Mutations in a minibinder against StbA from Bacillota

StbA target sequence: MKLGIDVGYSHTKVFGEGIEFSFKSTIEEGSLDIGNSLVVEFEGKTYTIGEENGLYANEINKMHSINFKVCLYTAIAKAMKNKTTEDIQLVTGLPAQYYQAQKEELIKELQGKKITITLNDSPKRFNITDVIIFPQSAGVLLLNPEKLVGDVCIVDIGGFTVDLSYFNGKKLRKLHTLELGMNILANTLVQKIKAKYEVSYDVLKVDDILDTKEIIKDGNIINIEELIDEVLQAHANLIDNRLKGIPEFNMSKRIYVGGGSLRLAKFINSEIDEDTIFTNAKAYYKIGCEKFEG

Starting binder sequence: QSLSDRIDDFLEEFIEALQFVEDFAERRGYTIDEVFEGRIDEDDFDELYEELMERLIEEFGGASPIFLLIPFAEVRARLRQ

Modelled complex:
């Protein structure tokens, strides 16, 4: 079985033949059966995977994180469906800054390993026979070079910045950077929540609030979708007004990418790479199909 | 031409760029993490960026999509804060 698995900070994404799913990259010790929970037994411990109140990895070295390992093996076990044993040919990623330092150690940790895990009371045993490690966030341009024909701007809405990359002749010609990342939006939302509802939230909770459209005040759930849409629209307008001041943006086809583009999608009138969630996992799977035997 | 060749070419460019960053960082007394986290002198970072861009133009005929993997723009934003 060939799998592309992107163990992201927020979500683990999995792609293969007839396989496409994601779950939050969170773990919580103990068994918590809420709806479609993933309950895993691994190395004598029980974890609940993918719940909103679970713990994200918060380590610089992701390879040594128990969260990374448990998320990766849970992804494999879920991809096996009703099978109890399988050989796995895996492509997965490392952050660019850790790629050279960690690639060989990660291959050694994964390749040739026989893993036993229980998923929702179903025993799973798999052997990771082949591993390729690829740099994270590489996949979109590798798979679709035809998107760079002519004059093209790729607009990446990230955590700290909006980056405009201008391409002509399939080569990067200019970079423009705006300090209008999702951190600005997150701070604005937290401030408006405090002003309107008198509730203080950490900016790290903003992604959860954007997902649920809800806050908690004095034990009561309050829907704040209207406030969220107001903040999202205002931030999208700030970005668009600044981009319109850039000549390359005005003369080019525009493709929006990045997690911020998905959050702002309702208010963006240009092409968004809608496959942004699974872009890396799909790229990893295609690499596996190209490089692995069988 | 082929997807296999594009994969290999991409990895070669990526490793070359990353090695250049690592070599520059070592020569100036930084770790790779310090560079990526913006714990670097602004003049050193500007020099790194210009030298890397010049190298990529000379070797590959222009900057490739590799810059989308290395968060130079995000690092510069952190340095300004």
């Amino acid at each position: 079985m060939k799998l592309g698995i992107d163990v992201g900070y927020s979500h683990t994404k999995v792609f293969g033949e007839g396989i496409e799913f994601s779950f939050k990259s969170t773990i919580e010790e103990g068994s918590l059966d809420i709806g479609n929970s993933l309950v895993v037994e691994f190395e004598g411990k029980t974890y609940t995977i993918g719940e909103e109140n679970g713990l994200y990895a918060n380590e610089i070295n992701k390879m040594h994180s128990i969260n990374f390992k448990v998320c990766l093996y849970t992804a494999i076990a879920k991809a096996m469906k009703n099978k109890t044993t399988e050989d796995i040919q895996l492509v997965t990623g490392l952050p660019a800054q850790y790629y050279q330092a960690q690639k060989e150690e990660l291959i050694k940790e994964l390749q040739g390993k026989k893993i036993t895990i229980t998923l929702n009371d179903s025993p799973k045993r798999f052997n990771i026979t082949d591993v390729i490690i690829f740099p994270q966030s590489a996949g979109v341009l590798l798979l679709n070079p035809e998107k760079l024909v002519g004059d093209v701007c790729i607009v990446d809405i990230g955590g700290f910045t909006v980056d405009l990359s201008y391409f002509n002749g399939k080569k990067l010609r200019k970079l423009h950077t705006l300090e209008l990342g999702m951190n600005i939006l997150a701070n604005t939302l937290v401030q408006k929540i405090k002003a309107k509802y008198e509730v203080s939230y950490d900016v790290l909770k903003v992604d959860d609030i954007l997902d649920t459209k809800e806050i908690i005040k004095d034990g009561n759930i309050i829907n704040i979708e209207e406030l969220i849409d107001e903040v999202l629209q205002a931030h999208a307008n700030l970005i668009d007004n600044r981009l319109k001041g850039i000549p390359e943006f005005n003369m080019s086809k525009r493709i929006y990418v990045g997690g911020g583009s998905l959050r702002l999608a309702k208010f963006i009138n240009s092409e968004i790479d809608e496959d942004t969630i699974f872009t890396n996992a799909k790229a990893y799977y295609k690499i596996g199909c190209e490089k692995f035997e069988g | 031409q082929s997807l296999s060749d594009r994969i290999d070419d991409f990895l070669e460019e990526f490793i070359e760029a990353l090695q250049f960053v690592e070599d520059f960082a070592e020569r100036r007394g930084y770790t790779i993490d310090e560079v990526f986290e913006g714990r670097i002198d602004e003049d050193d970072f500007d020099e790194l960026y210009e030298e890397l861009m010049e190298r990529l133009i000379e070797e590959f005929g222009g900057a490739s999509p590799i810059f989308l993997l290395i968060p130079f723009a995000e690092v510069r934003a952190r340095l300004r804060q």

The structures and outcomes described here are predicted rather than measured, and real binding may differ.

1. Bearing L11->F, the binder is predicted to bind StbA about as strongly as the starting design. In helix 1, L11 rests against target F134 and P135. The phenylalanine keeps only F134, while binder L69 picks up P135. The site appears to accept either hydrophobic side chain without rewarding the larger one, and the mutation is not kept.

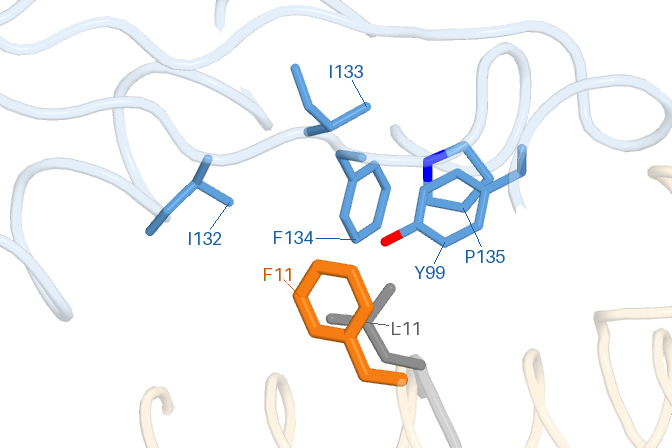
L11->F near target Y99, F134 and P135, with the old side chain in gray, the new one in orange and target residues in blue. These views use one predicted model apiece and draw its polar contacts as dashes; a bond that most other predictions lack is treated as absent in the text.

2. Modeling suggests that with R6->H + E37->L + I66->A the binder gains affinity. Histidine at position 6 lies against target P145, as the arginine does. Positions 37 in helix 2 and 66 in helix 4 make no lasting target contact before or after. Elsewhere, binder P65 now meets target L148 and F167, and the backbone of binder S4 hydrogen-bonds to target K291. A smaller residue at 66 may let its neighbor settle closer, but no single mutation can be credited. All three carry forward in the best design so far.

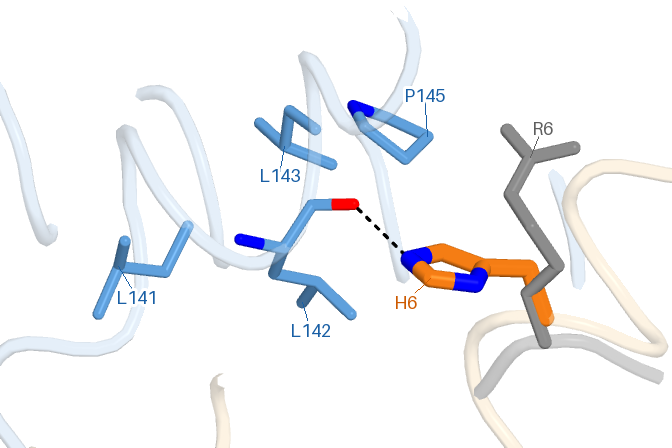
R6->H beside target L141, L142, L143 and P145.

3. Y49->A + A63->Q + L69->F renders the binder much weaker in the prediction than the best design so far. Alanine at 49 in helix 3 loses the tyrosine's contact with target L175. In the loop, Q63 touches target K171 instead of L172, and the backbone hydrogen bond to L172 passes to binder G62. In helix 4, F69 keeps target S137 but loses P135, and binder P65 leaves target L148 and F167. Reduced hydrophobic contact is a plausible cause, and the set is dropped.

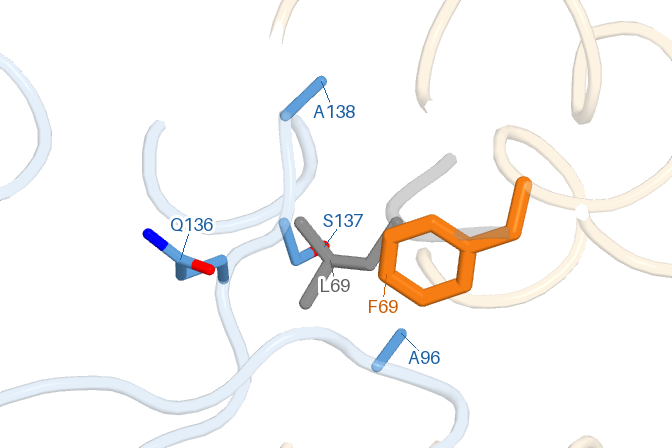
L69->F near target A96, Q136, S137 and A138, with the old binder laid onto the new pose.

4. For G61->Y + L68->V + A73->E, predicted binding moves sharply downward. The loop glycine's backbone hydrogen bond to target R173 disappears, and the tyrosine only grazes target K171. In helix 4, the shorter V68 meets target S137 in place of the hydrophobic F167 and L172. A73 just brushes target T161 and D163, whereas E73 brings a negative charge close to target D156, which probably repels it. The binder shifts on the target, and none of these mutations is kept.

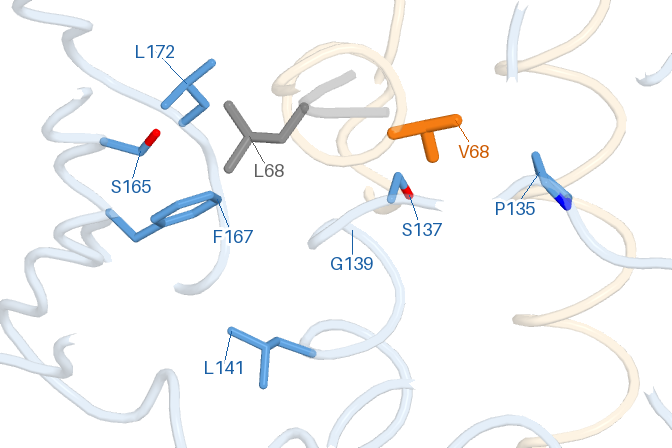
L68->V with target S137, L141, F167 and L172 around it.

5. With L18->A, the binder is expected to hold more loosely than the best design so far. Both side chains touch target Q100 from helix 1, and the contact that disappears lies elsewhere, between binder L69 and target S137. Alanine may simply cover less surface, but the contacts do not clearly explain the result. L18 stays.

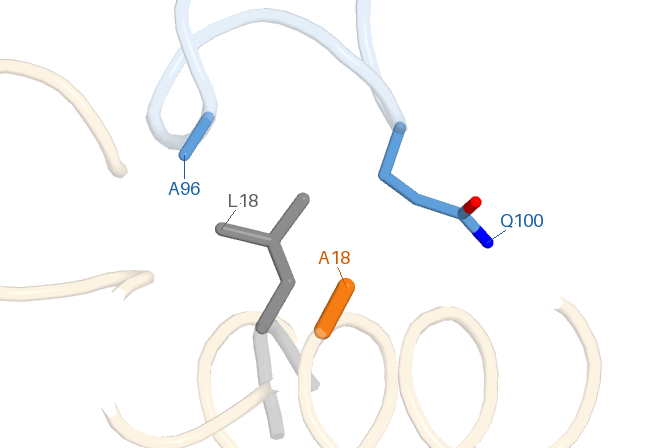
L18->A beside target A96 and Q100.

6. As I read the prediction, I70->K is a large gain for binding. The isoleucine in helix 4 has no stable partner on the target. The lysine forms salt bridges with target D156 and D163, and hydrogen-bonds to the T161 side chain and the backbones of D156 and T161. Its long, positively charged side chain seems well matched to this acidic site. The pose also shifts: binder F10 gains target G139 and V140, and binder F14 exchanges target Y99 for S137. This variant becomes the best design so far.

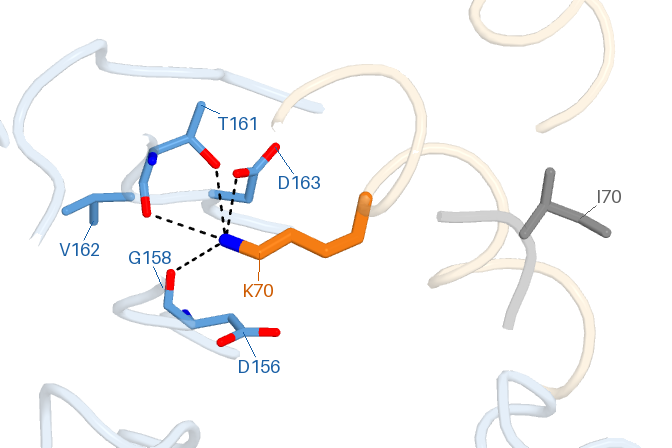
I70->K among target D156, T161 and D163, with the old binder laid onto the new pose.

7. Bearing F20->R + I32->N + K70->Q, the binder is predicted to bind far less strongly. Position 20 in helix 1 has no consistent target contact in either form. In helix 2, asparagine gives up the contact that I32 makes with target Q97. Q70 still hydrogen-bonds to target D156 and touches D163, but a neutral amide cannot form salt bridges. The missing charge is a likely contributor, although this variant does not isolate it. The set is discarded.

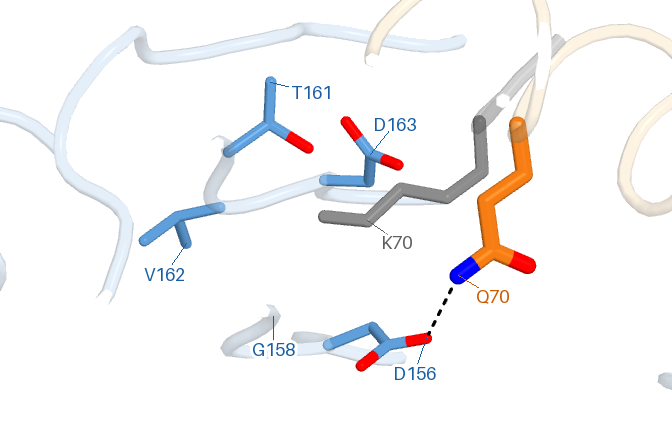
K70->Q beside target D156, T161 and D163.

8. Modeling suggests that with S4->Q + F10->L + S64->L the binder loses much of its affinity. The variant cannot be placed reliably on the target, so only the old contacts can be read. In helix 1, S4 hydrogen-bonds to target K291, and F10 nestles among target F134, G139, V140, L142 and L143. In the loop, S64 pairs its backbone with that of target G139. Disturbing any of these could matter, and all three original residues stay.

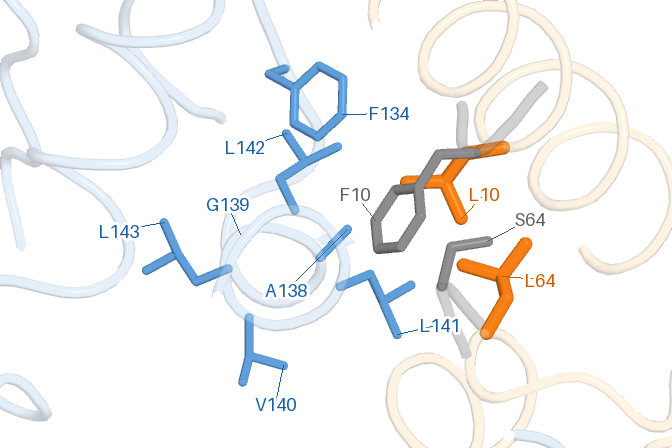
F10->L + S64->L near target F134, G139, V140, L142 and L143.

9. G61->E makes the binder's computed affinity much lower. The glutamate forms a salt bridge with target K171, but the glycine's backbone hydrogen bond to target L172 is lost. Farther away, binder F10 leaves target G139 and V140, and binder F14 leaves target S137. Glycine may allow a loop shape that larger residues cannot easily adopt, which would also fit the backbone bond lost with tyrosine in variant 4. G61 is retained.

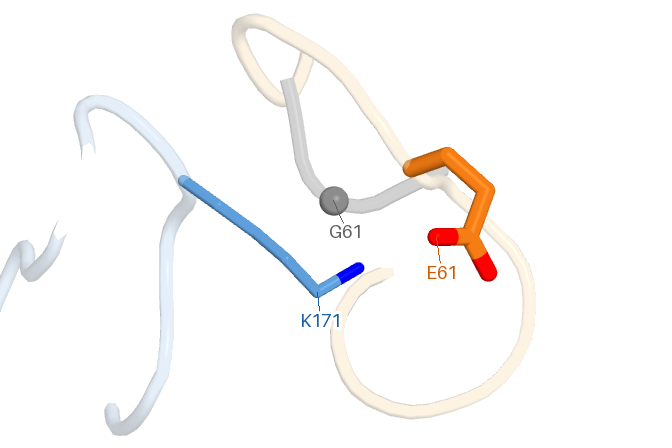
G61->E next to target K171.

10. With E22->D + D33->H + F36->N, predicted binding falls steeply. In helix 1, the shorter D22 loses the glutamate's hydrogen bond to target Q100. In helix 2, H33 loses the aspartate's hydrogen bond to target Y98, and N36 touches only target Q97 where the phenylalanine also covers A96. All three mutations reduce contact with the same target helix, so their shares cannot be separated. None carries forward.

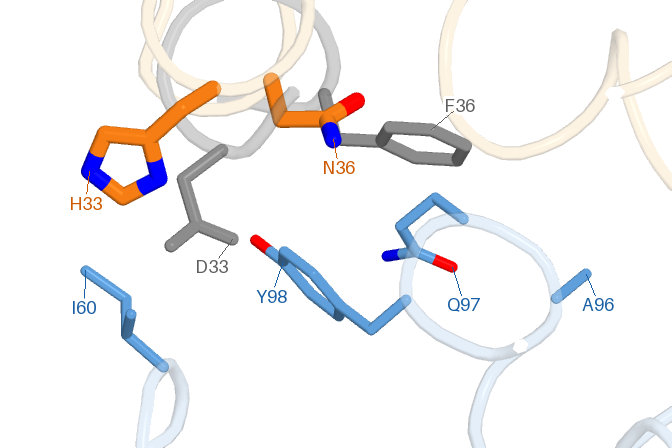
D33->H + F36->N near target A96, Q97 and Y98.

11. The F10->L + F14->N + A77->M variant is expected to bind far more loosely than the best design so far. No trustworthy pose emerges to show the new contacts. The mutations remove both the F10 ring and the neighboring F14 ring, which covers target A96, P135, S137 and A138. They also enlarge A77 in helix 4, which sits against target F160 and E179. Both unplaced variants contain F10->L, which is suggestive but not proof. The set is dropped.

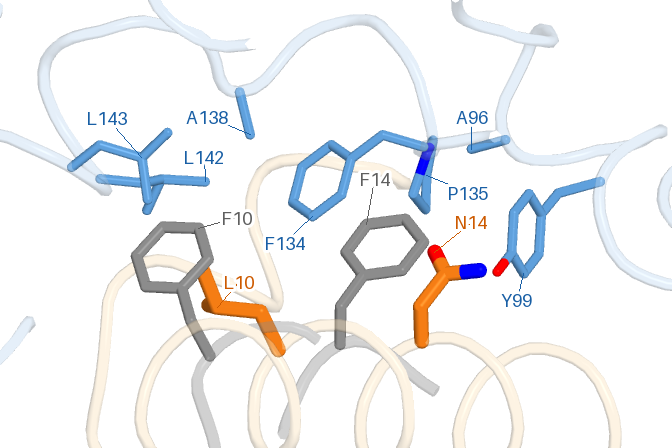
F10->L + F14->N with target A96, F134, P135, L142 and L143.

12. I read K70->Q, now made alone, as a large loss in predicted binding. Glutamine keeps a hydrogen bond to target D156 but loses the salt bridges to D156 and D163 and the bonds to T161. This mutation is therefore enough to cause a severe drop without its companions from variant 7. Since both isoleucine and glutamine fall well short of lysine, positive charge is probably what the site rewards. K70 stays.

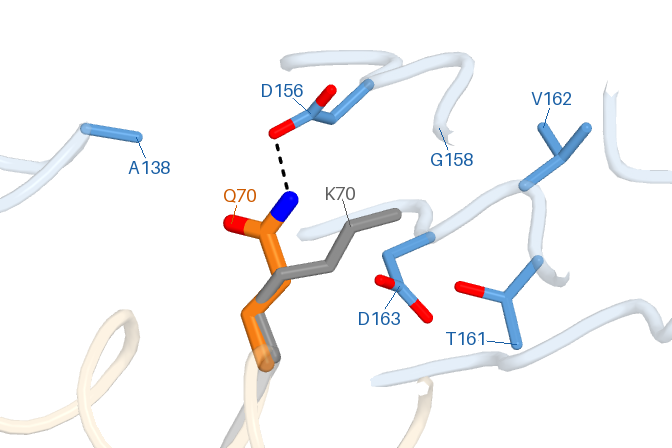
K70->Q with target A138, D156, T161 and D163.

13. Bearing D33->E + S64->F + R78->A, the binder is modeled as binding much less strongly. E33 preserves the hydrogen bond to target Y98, and A78 in helix 4 still touches target F160. The clearest local change is at 64, where phenylalanine leans on target L142 and the backbone bond to target G139 is gone. Binder F10 also loses target V140. A bulky residue may distort this loop, in line with variant 8, but neither variant tests position 64 alone. The mutations are not kept.

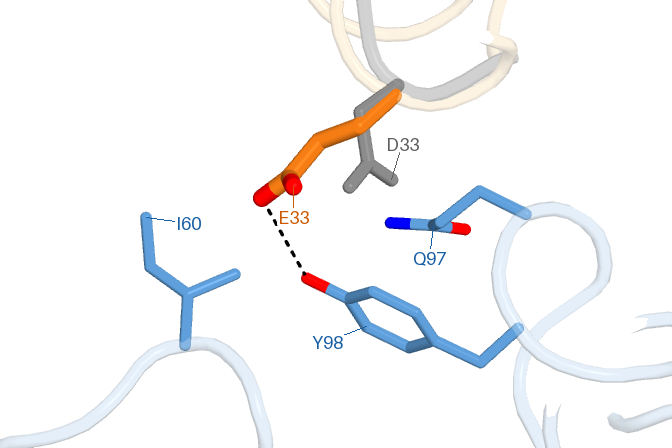
D33->E beside target I60, Q97 and Y98.

14. Modeling suggests that F10->V costs the binder a great deal of affinity. Valine reaches only target L142, giving up F134, G139, V140 and L143. Contacts in helix 3 also go, as binder L56 and I57 lose target L175 and K174 respectively. A small branched side chain apparently cannot fill the space of the ring, which agrees with both variants carrying leucine here. F10 is retained.

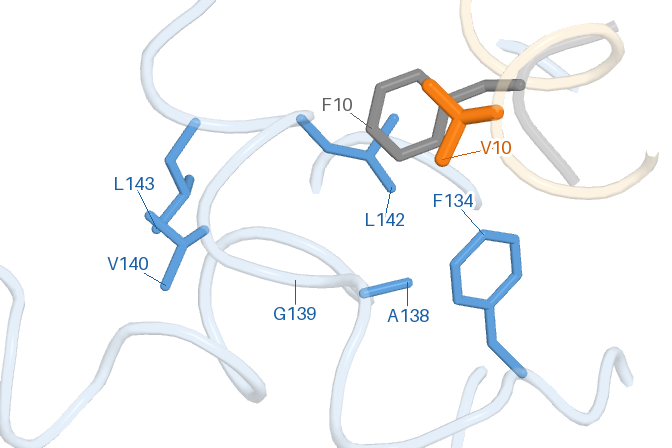
F10->V among target F134, G139, V140, L142 and L143.

15. F36->Y + M53->R + E74->N leaves the binder with far weaker predicted binding. Y36 keeps target Q97 but loses A96. In helix 3, R53 hydrogen-bonds to the backbone of target L175, replacing the methionine's nonpolar contact with that residue. In helix 4, E74 accepts hydrogen bonds from the backbone of target G159, F160 and T161, an arrangement well suited to a carboxylate. The shorter, neutral asparagine keeps only contact with F160 and a side-chain bond to T161. Each change could contribute, and the set is discarded.

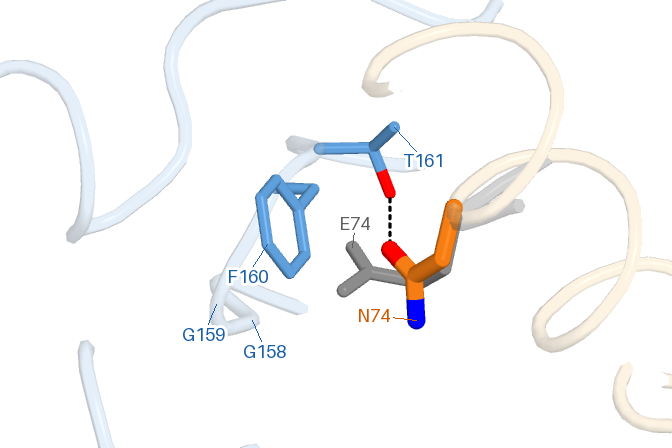
E74->N beside target G158, G159, F160 and T161.

16. For F67->E, computed binding goes sharply down. From helix 4, the phenylalanine lies against target G139, L142 and I154. Glutamate touches target S137 and G139 but loses the hydrophobic partners, and binder F10 again slips from target G139 and V140. Placing a charge against this nonpolar surface is probably costly, and F67 stays.

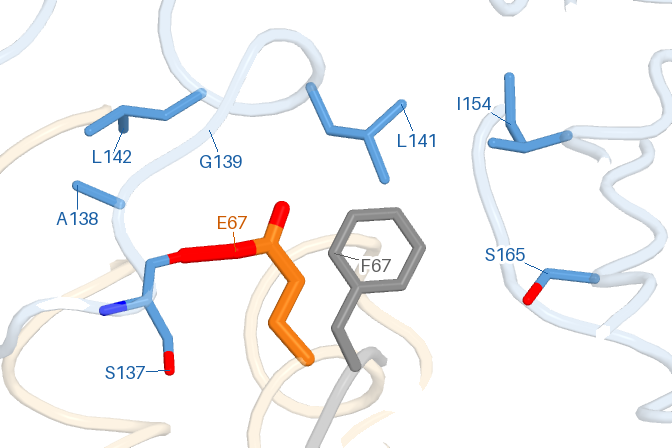
F67->E near target S137, G139, L142 and I154.

The best design overall is variant 6, which carries R6->H + E37->L + I66->A + I70->K. It is predicted to bind far better than the starting design, with a confidently modeled interface.

Final binder sequence: QSLSDHIDDFLEEFIEALQFVEDFAERRGYTIDEVFLGRIDEDDFDELYEELMERLIEEFGGASPAFLLKPFAEVRARLRQ

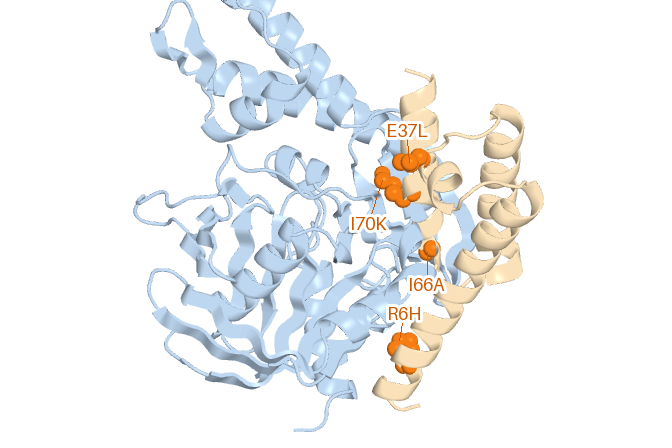
The final complex, with StbA in pale blue, the binder in pale orange and the side chains that differ from the start as orange spheres.

The predictions favor a binder that pairs a well-placed positive charge with aromatic anchors. Single mutations give the firmest support: lysine at 70 for target D156 and D163, phenylalanine at 10 for the patch around target F134, V140 and L143, and phenylalanine at 67 for target L142 and I154. They also favor glycine at 61, whose backbone bonds to target L172, and, in the earlier pose, leucine over alanine at 18.

Combined mutations give more tentative support to aromatic rings at 14 and 36 near target A96, methionine at 53 against target L175, and a small loop residue at 64. The same holds for glutamate at 74 facing the target's G159 to T161 backbone, and for side chains at 22 and 33 that can hydrogen-bond to target Q100 and Y98. The predictions disfavor shrinking or charging the aromatic anchors, neutralizing position 70, trading the loop's backbone hydrogen bonds for side-chain contacts and, less certainly, bringing an acidic residue close to target D156.